Designing a minibinder for the sulfurtransferase subunit TusB

The surface of TusB that this binder covers is mostly helical, a patch of hydrophobic side chains bordered by charged ones, with some loop and strand at its edges. TusB is a subunit of a sulfurtransferase complex in Gammaproteobacteria, and the binder is a small protein of 86 residues. Every complex described here is a computer model, and every binding outcome is a prediction drawn from those models, with nothing measured.

The target sequence is MKLITLTKPLLDTTALSAICAPGDAILLRQDAVYLCLQPGLTLPVPVLALASDVQWRNIVPQTKVELIDDARWVELCASANQNLLWN

The starting binder is GNSDVEVIEFEFEDGTTLQLRFSADGKSATITLSDPSKMSKESLRELISIAGAIRMVMARRGVKVDDSALRSAIKRAREELKRLQQ

Co-folded model of the target and the binder:
């Protein structure tokens, strides 16, 4: 599986969806966690957000996103076949 | 190549990185930082948190981590955070 990490709140949904395959996951980090405020954000794979980045920005998610801690983040990176930074 | 060594890179908000480099057999790993002298206050806090997570996850997976450089960076990070809070 690929772990696809976003760090900016700019999202080309078509391009991102084109590189997603079953079993992949998207991780929102840094300013990309502001995407949690977009109600209708729809992507073909699970969307995760780093809890510390969300909490630091005082975000209350308005979309279906799983919050993960640092241990889960490290585990995902270690388990992934590819770690891709988008942007 | 022969260095089919897996490398996991964690990028902090200030652009600094931490690399976790696995041995060829996957049973050990080393940690390096790209530029610890340029780390922001927020990135120093992230470093301390992720270092704990790396130790815990790698122990669970049976991977021995040589983290001497990371320990030095964490020590400096804690000292700098204390100075900035004064």
């Amino acid at each position: 599986m690929k772990l696809i990490t976003l760090t900016k709140p700019l999202l080309d949904t078509t391009a991102l969806s084109a590189i997603c395959a079953p079993g992949d996951a998207i991780l929102l980090r840094q300013d990309a966690v502001y995407l949690c405020l977009q109600p209708g954000l729809t992507l073909p794979v699970p969307v995760l957000a780093l809890a510390s980045d969300v909490q630091w920005r005082n975000i209350v998610p308005q979309t279906k996103v799983e919050l993960i801690d640092d241990a889960r983040w490290v585990e995902l990176c270690a388990s992934a076949n590819q770690n891709l930074l988008w942007n | 190549g022969n260095s089919d060594v897996e490398v996991i890179e964690f990028e902090f908000e200030d652009g600094t990185t931490l690399q976790l480099r696995f041995s060829a057999d996957g049973k050990s790993a080393t940690i390096t930082l790209s530029d610890p002298s340029k780390m922001s206050k927020e990135s120093l806090r992230e470093l301390i948190s992720i270092a704990g997570a790396i130790r815990m996850v790698m122990a669970r997976r049976g991977v021995k981590v040589d983290d001497s450089a990371l320990r030095s960076a964490i020590k400096r990070a804690r000292e700098e955070l204390k100075r900035l809070q004064q």

The binder meets TusB with its first strand and first helix. On the strand, I8 and F10 cover the target's W73, V74, C77 and A78, while the backbone of E11 hydrogen-bonds to the target's R29. The helix runs from E42, beside the target's W56, to R61, which pairs with the target's E75. Each variant is made from the best design so far and compared with it, and mutations always refer to the binder.

We begin with F10->M and S49->Q. F10 rests on the target's W73, V74 and C77, and S49 hydrogen-bonds to its D70. The predicted effect is strongly negative, and the model finds no convincing way to dock the variant. Replacing a flat ring with a flexible chain may loosen the hydrophobic center, or glutamine may be too long for the serine's place. The two effects cannot be separated.

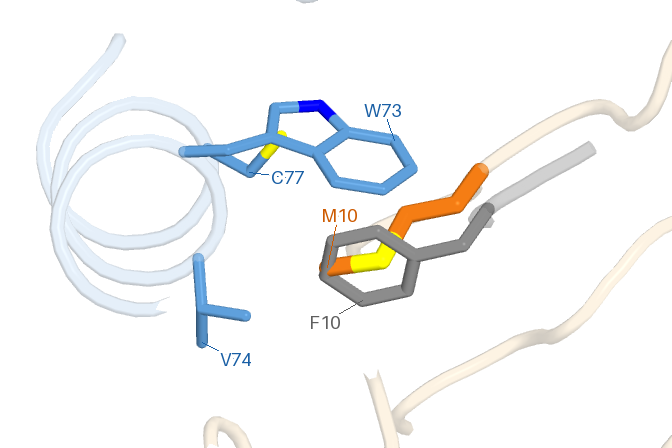
F10->M beside the target's W73, V74 and C77, with the old side chain in gray, the new one in orange and target residues in blue. Only one of the repeated predictions is pictured each time, with dashes for its possible hydrogen bonds; the text goes by what most predictions agree on, which may be fewer bonds.

Next comes E42->H, in the helix. The glutamate lies against the target's W56 and hydrogen-bonds to it, close to the similarly charged D53. Computed binding goes up, and this becomes the best design so far. Histidine keeps the contact with W56, although the binder's E46 loses a salt bridge to the target's R29. A ring probably suits the face of the tryptophan, and the change also takes a negative charge away from D53.

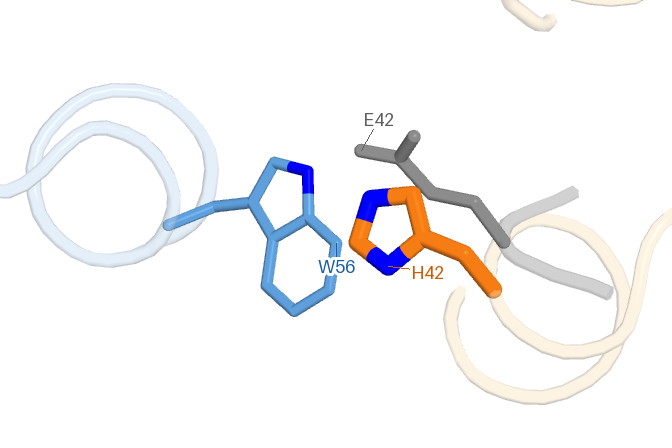
E42->H next to the target's W56.

H42->I then replaces that ring on W56 with a branched aliphatic side chain. This variant is a much poorer predicted binder. Isoleucine makes no lasting contact with TusB, and contacts fall away along the helix, from I50 to the target's V74, V57 to A71 and R61 to E75. Removing the charge is apparently not enough: position 42 also seems to need a side chain that can lie against W56.

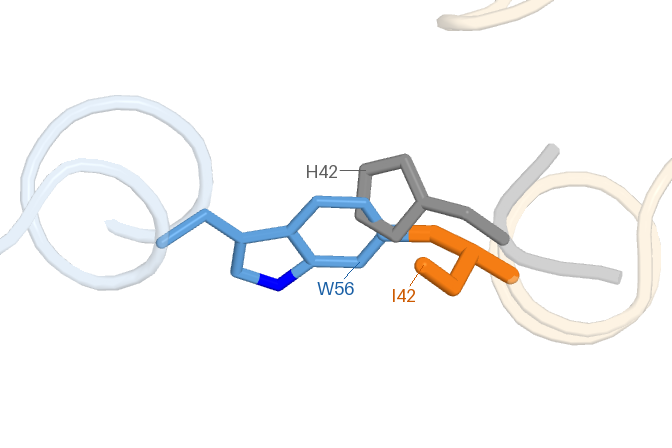
H42->I with the target's W56.

On the strand, I8->H is paired with F12->Y. I8 sits against the target's C77 and A78, while F12 only grazes Q30. The pair is predicted to impair binding. H8 stays on C77 and hydrogen-bonds to its backbone and to the target's N83, but it leaves A78, and Y12 is as marginal as F12 was. The new hydrogen bonds may not repay the lost hydrophobic cover, though the tyrosine could also be responsible.

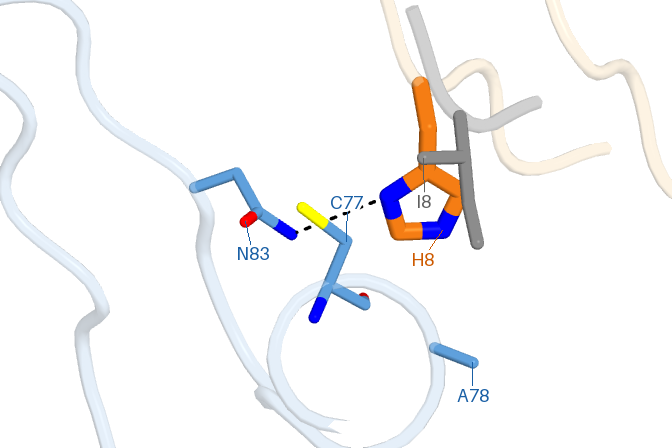
I8->H among the target's C77, A78 and N83.

V5->I lengthens a loop residue that has no regular contact with the target. Computed binding is essentially unchanged, and valine stays. Isoleucine just brushes the target's A80 and N83, presumably too lightly to matter.

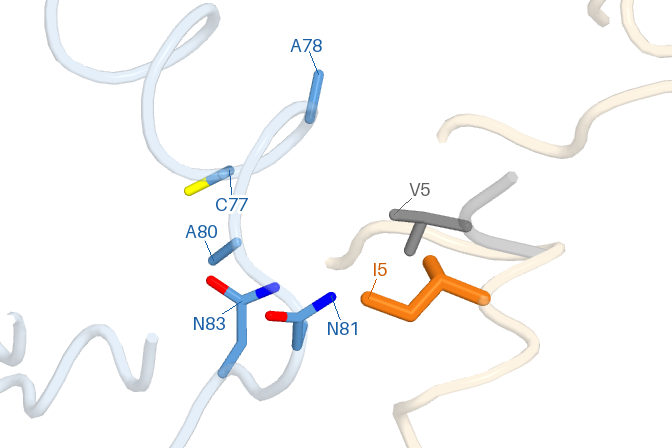
V5->I near the target's C77, A78, A80, N81 and N83.

M56->W puts a large ring where the binder's methionine only skims the target's A71. The predicted effect is neutral, so the mutation is not carried forward. Tryptophan does settle against A71, but extra contact with one small side chain at the rim seems to be worth little.

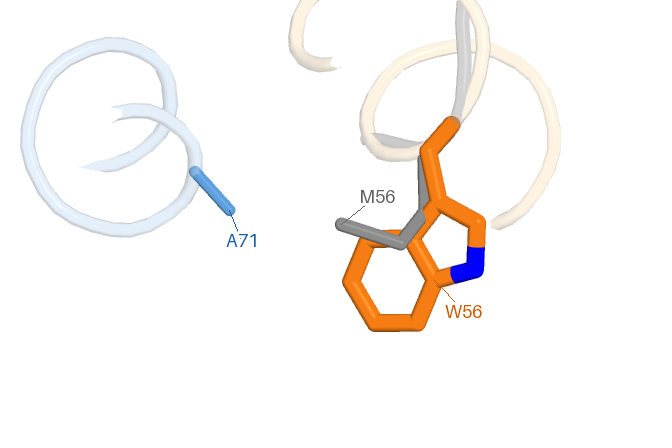
M56->W beside the target's A71.

M58->A shortens another helix methionine, this one in faint contact with the target's V74 and A78. The mutation is predicted to destabilize the complex. Alanine no longer reaches the target, and salt bridges appearing from E46 to the target's R29 and from R60 to its E75 do not compensate. Methionine may fill space at the edge of the hydrophobic patch or support the binder's own core.

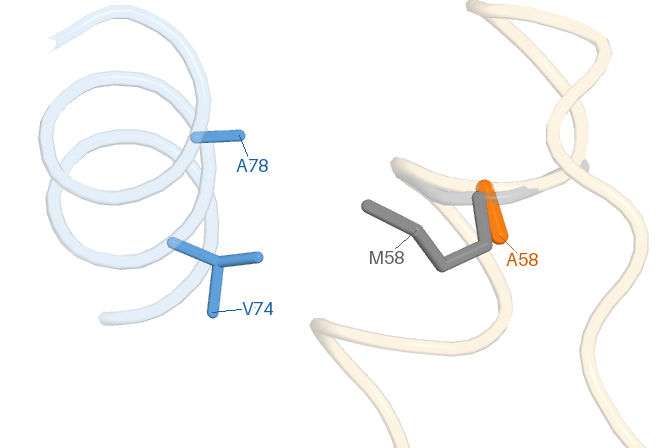
M58->A with the target's V74 and A78.

H42->E and I50->A come together, changing the residue on the target's W56 and one that spans its D70, W73 and V74. Computed binding drops sharply. E42 now forms a salt bridge with the target's R57 in place of the W56 contact, A50 touches only W73, and the binder's A53 slips off A71. Undoing the earlier histidine gain probably explains some of this, and a gap left by the small alanine may add to it.

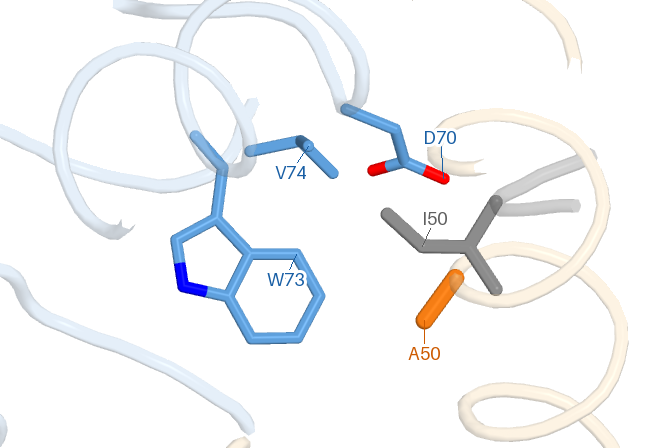
I50->A against the target's D70, W73 and V74.

Another variant combines E11->P with H42->E. E11 binds the target's R29 through its backbone, and H42 leans on W56. The result is a poorer predicted binder. Both contacts survive, with proline keeping the backbone hydrogen bond. Glutamate at 42 has already proved less favorable in the models, so the loss says little about proline itself.

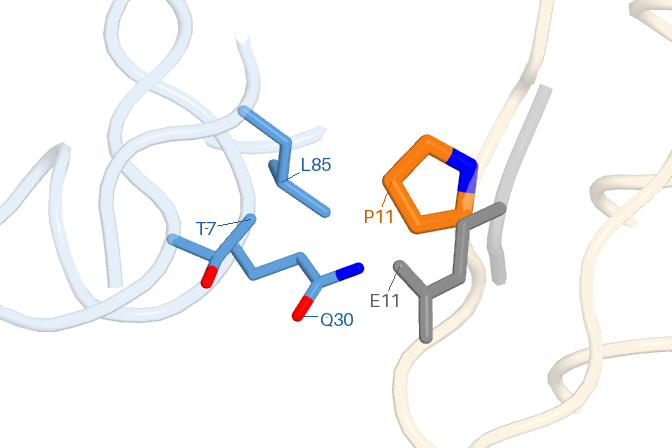
E11->P with the target's T7, Q30 and L85.

E46->D and A53->K both alter the helix. E46 sits near the negative charge of the target's D53, and the binder's A53 fits against D70 and A71. Together they are predicted to impair binding. D46 is still near the like charge, and K53 touches the same two residues without forming a salt bridge to D70. Meanwhile I50 loses the target's V74 and V57 loses A71, which suggests that the long lysine may nudge the helix away, though the aspartate's share is unknown.

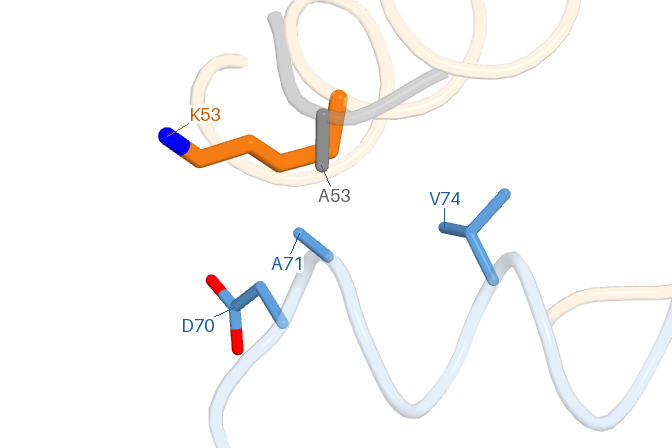
A53->K beside the target's D70, A71 and V74.

E11->H is tried with I50->L, changing the residue whose backbone binds the target's R29 and the one lying across D70, W73 and V74. The predicted effect is positive, and both mutations join the best design so far. H11 hydrogen-bonds through its backbone to Q30 as well as R29, while L50 touches only W73. A50 had that same lone contact, so the contacts do not explain leucine's role. Its greater bulk may help, or the gain may come from the strand.

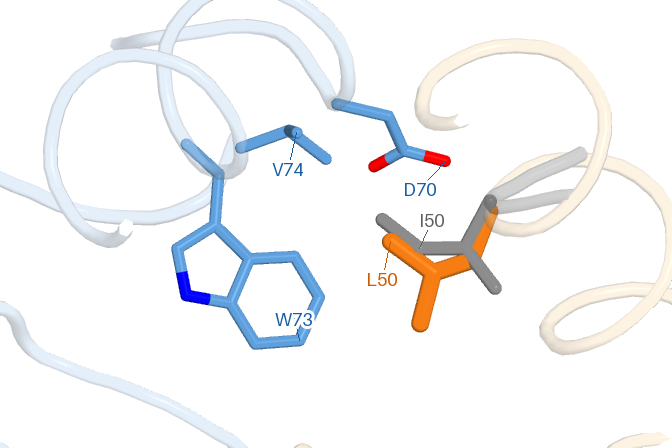
I50->L against the target's D70, W73 and V74.

E13->D and A53->Y follow. E13, in a loop, lies on the target's Q30 and forms a salt bridge with R57 near the acidic D31, while the binder's A53 faces D70 and A71. Computed binding falls steeply, and no reliable docked arrangement emerges. Tyrosine may be too large for a spot where the helices come close, although the shortened acid could contribute.

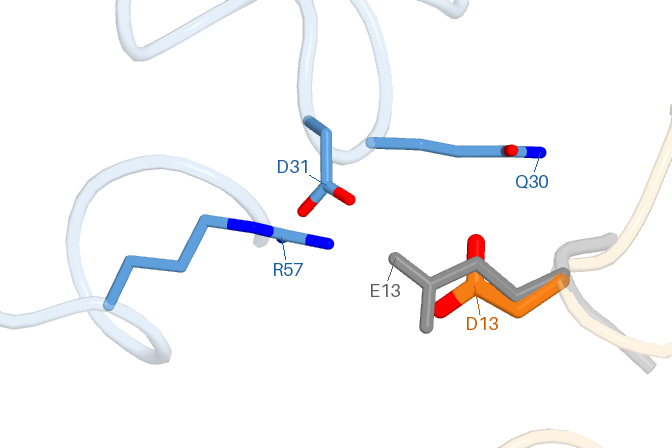
E13->D with the target's Q30, D31 and R57, shown by laying the variant onto the earlier design's pose.

K41->E and H42->E make two neighbors acidic. K41 has no stable contact with TusB, and H42 at this stage both stacks against the target's W56 and hydrogen-bonds to it. The variant is predicted to destabilize the complex. E41 stays clear of the target and E42 touches W56 without the hydrogen bond, while R61 picks up contacts with the target's A78 and S79. The loss of histidine could account for the result without any effect from position 41.

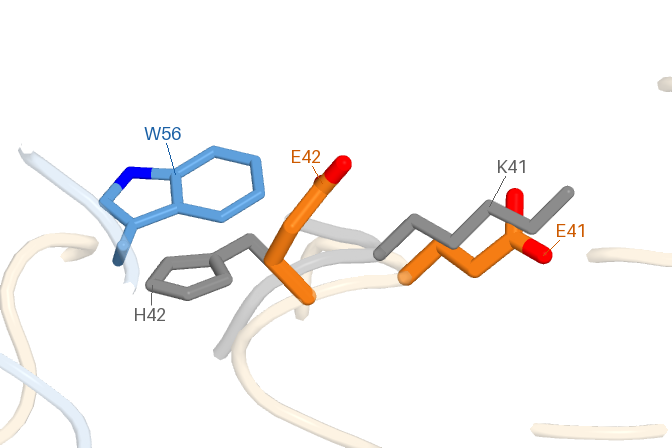
H42->E and K41->E, with the target's W56.

F12->M accompanies V57->S. F12 lightly touches the target's Q30, whereas V57 nestles among A71, V74 and E75. Computed binding goes down. M12 skims Q30 and W73, and S57 trades the valine's packing for a hydrogen bond to E75. The binder's A53 also loses A71, and E13 comes near the target's acidic D53. Lost hydrophobic contact at 57 is a plausible cause, though it is not tested alone.

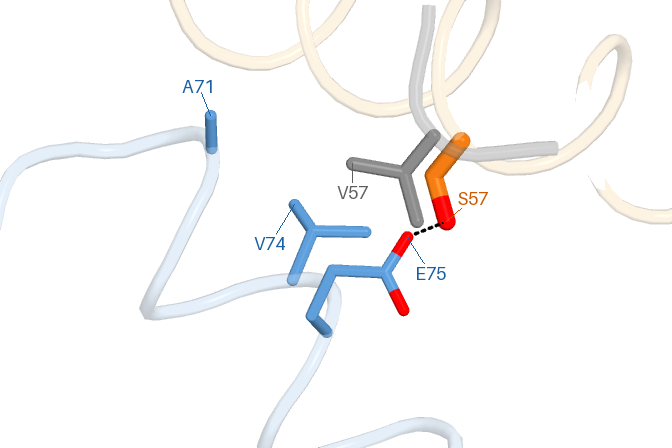
V57->S among the target's A71, V74 and E75.

E13->D returns, now with H42->E, changing the partner of the target's Q30 and R57 and the ring hydrogen-bonded to W56. This is a poorer predicted binder. D13 keeps Q30 and the salt bridge, with the target's D53 replacing D31 as its acidic neighbor, and E42 again touches W56 without a hydrogen bond. Position 42 may be enough to explain the decline. Because this variant does dock with D13, tyrosine at 53 looks the likelier cause of the earlier failure to dock.

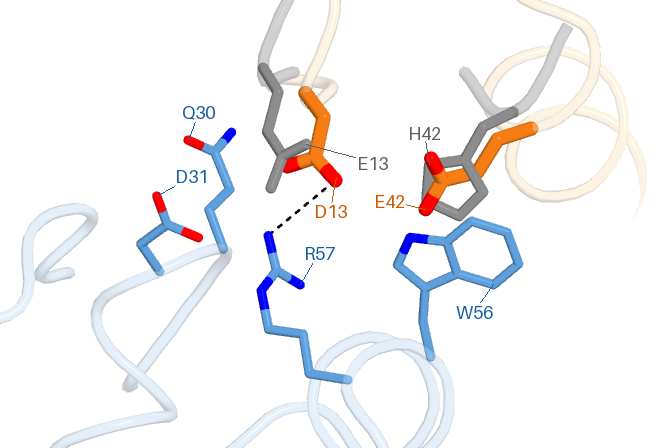
E13->D and H42->E with the target's Q30, D31, W56 and R57.

E6->K and L70->I change a strand residue and a loop residue of the binder, neither in regular contact with TusB. They are predicted to improve binding, and both are kept. K6 lies against the target's A78 and hydrogen-bonds to the backbone of C77, A78 and A80, while I70 remains out of contact. Elsewhere, F12 takes over the backbone bond to Q30 from H11, E46 regains its salt bridge to R29, and E13 sits near the target's D53 instead of D31. Lysine probably suits the exposed carbonyl oxygens at the end of the target's helix, though an indirect effect of I70 cannot be excluded.

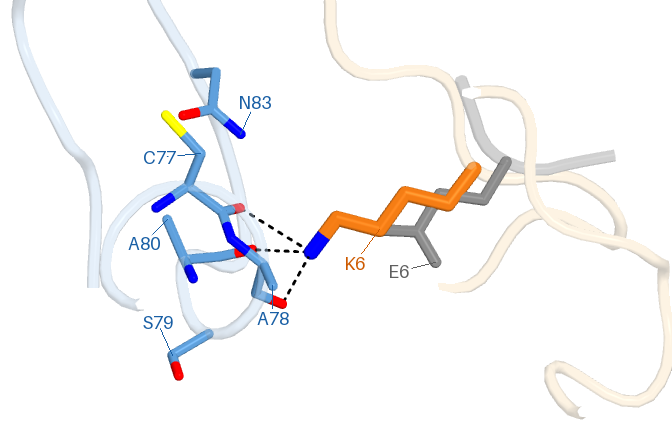
E6->K beside the target's C77, A78, S79, A80 and N83.

That variant is the best overall. It carries E6->K, E11->H, E42->H, I50->L and L70->I, has a confidently modeled interface, and is a much better predicted binder than the starting design.

Its sequence is GNSDVKVIEFHFEDGTTLQLRFSADGKSATITLSDPSKMSKHSLRELISLAGAIRMVMARRGVKVDDSAIRSAIKRAREELKRLQQ

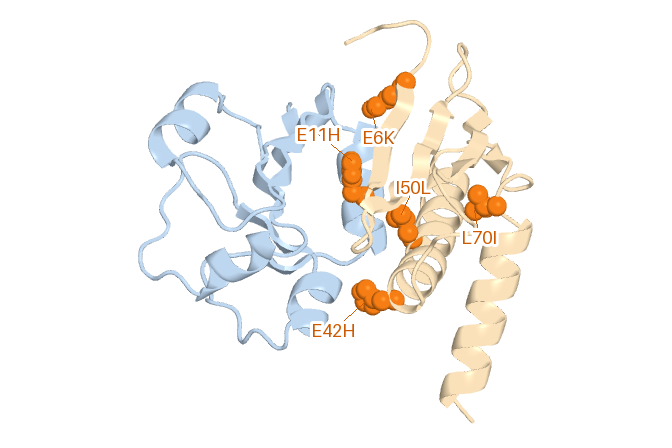
The whole final complex, with the target in pale blue, the binder in pale orange and the side chains that differ from the start as orange spheres.

For this face of TusB, the predictions favor hydrophobic cover over the target's W73, V74, C77 and A78, supplied by the binder's I8, F10, L50, I54 and V57, with M58 alongside. They favor histidine at 42 against the target's W56, the clearest gain from a single mutation, and a small residue at 53 facing D70 and A71. Around that center, the preferred design has lysine at 6 for the end of the target's helix, backbone bonds from 11 and 12 to R29 and Q30, S49 on D70, and acids at 13 and 46 paired with R57 and R29.

The models argue against glutamate or isoleucine at 42 and alanine at 58. With less certainty, since these mutations came in pairs, they also discourage bulk at 53, shrinking 50, losing the ring at 10, and polar residues at 8 or 57, even when those add hydrogen bonds. Larger side chains at rim positions 5 and 56 bring no predicted gain.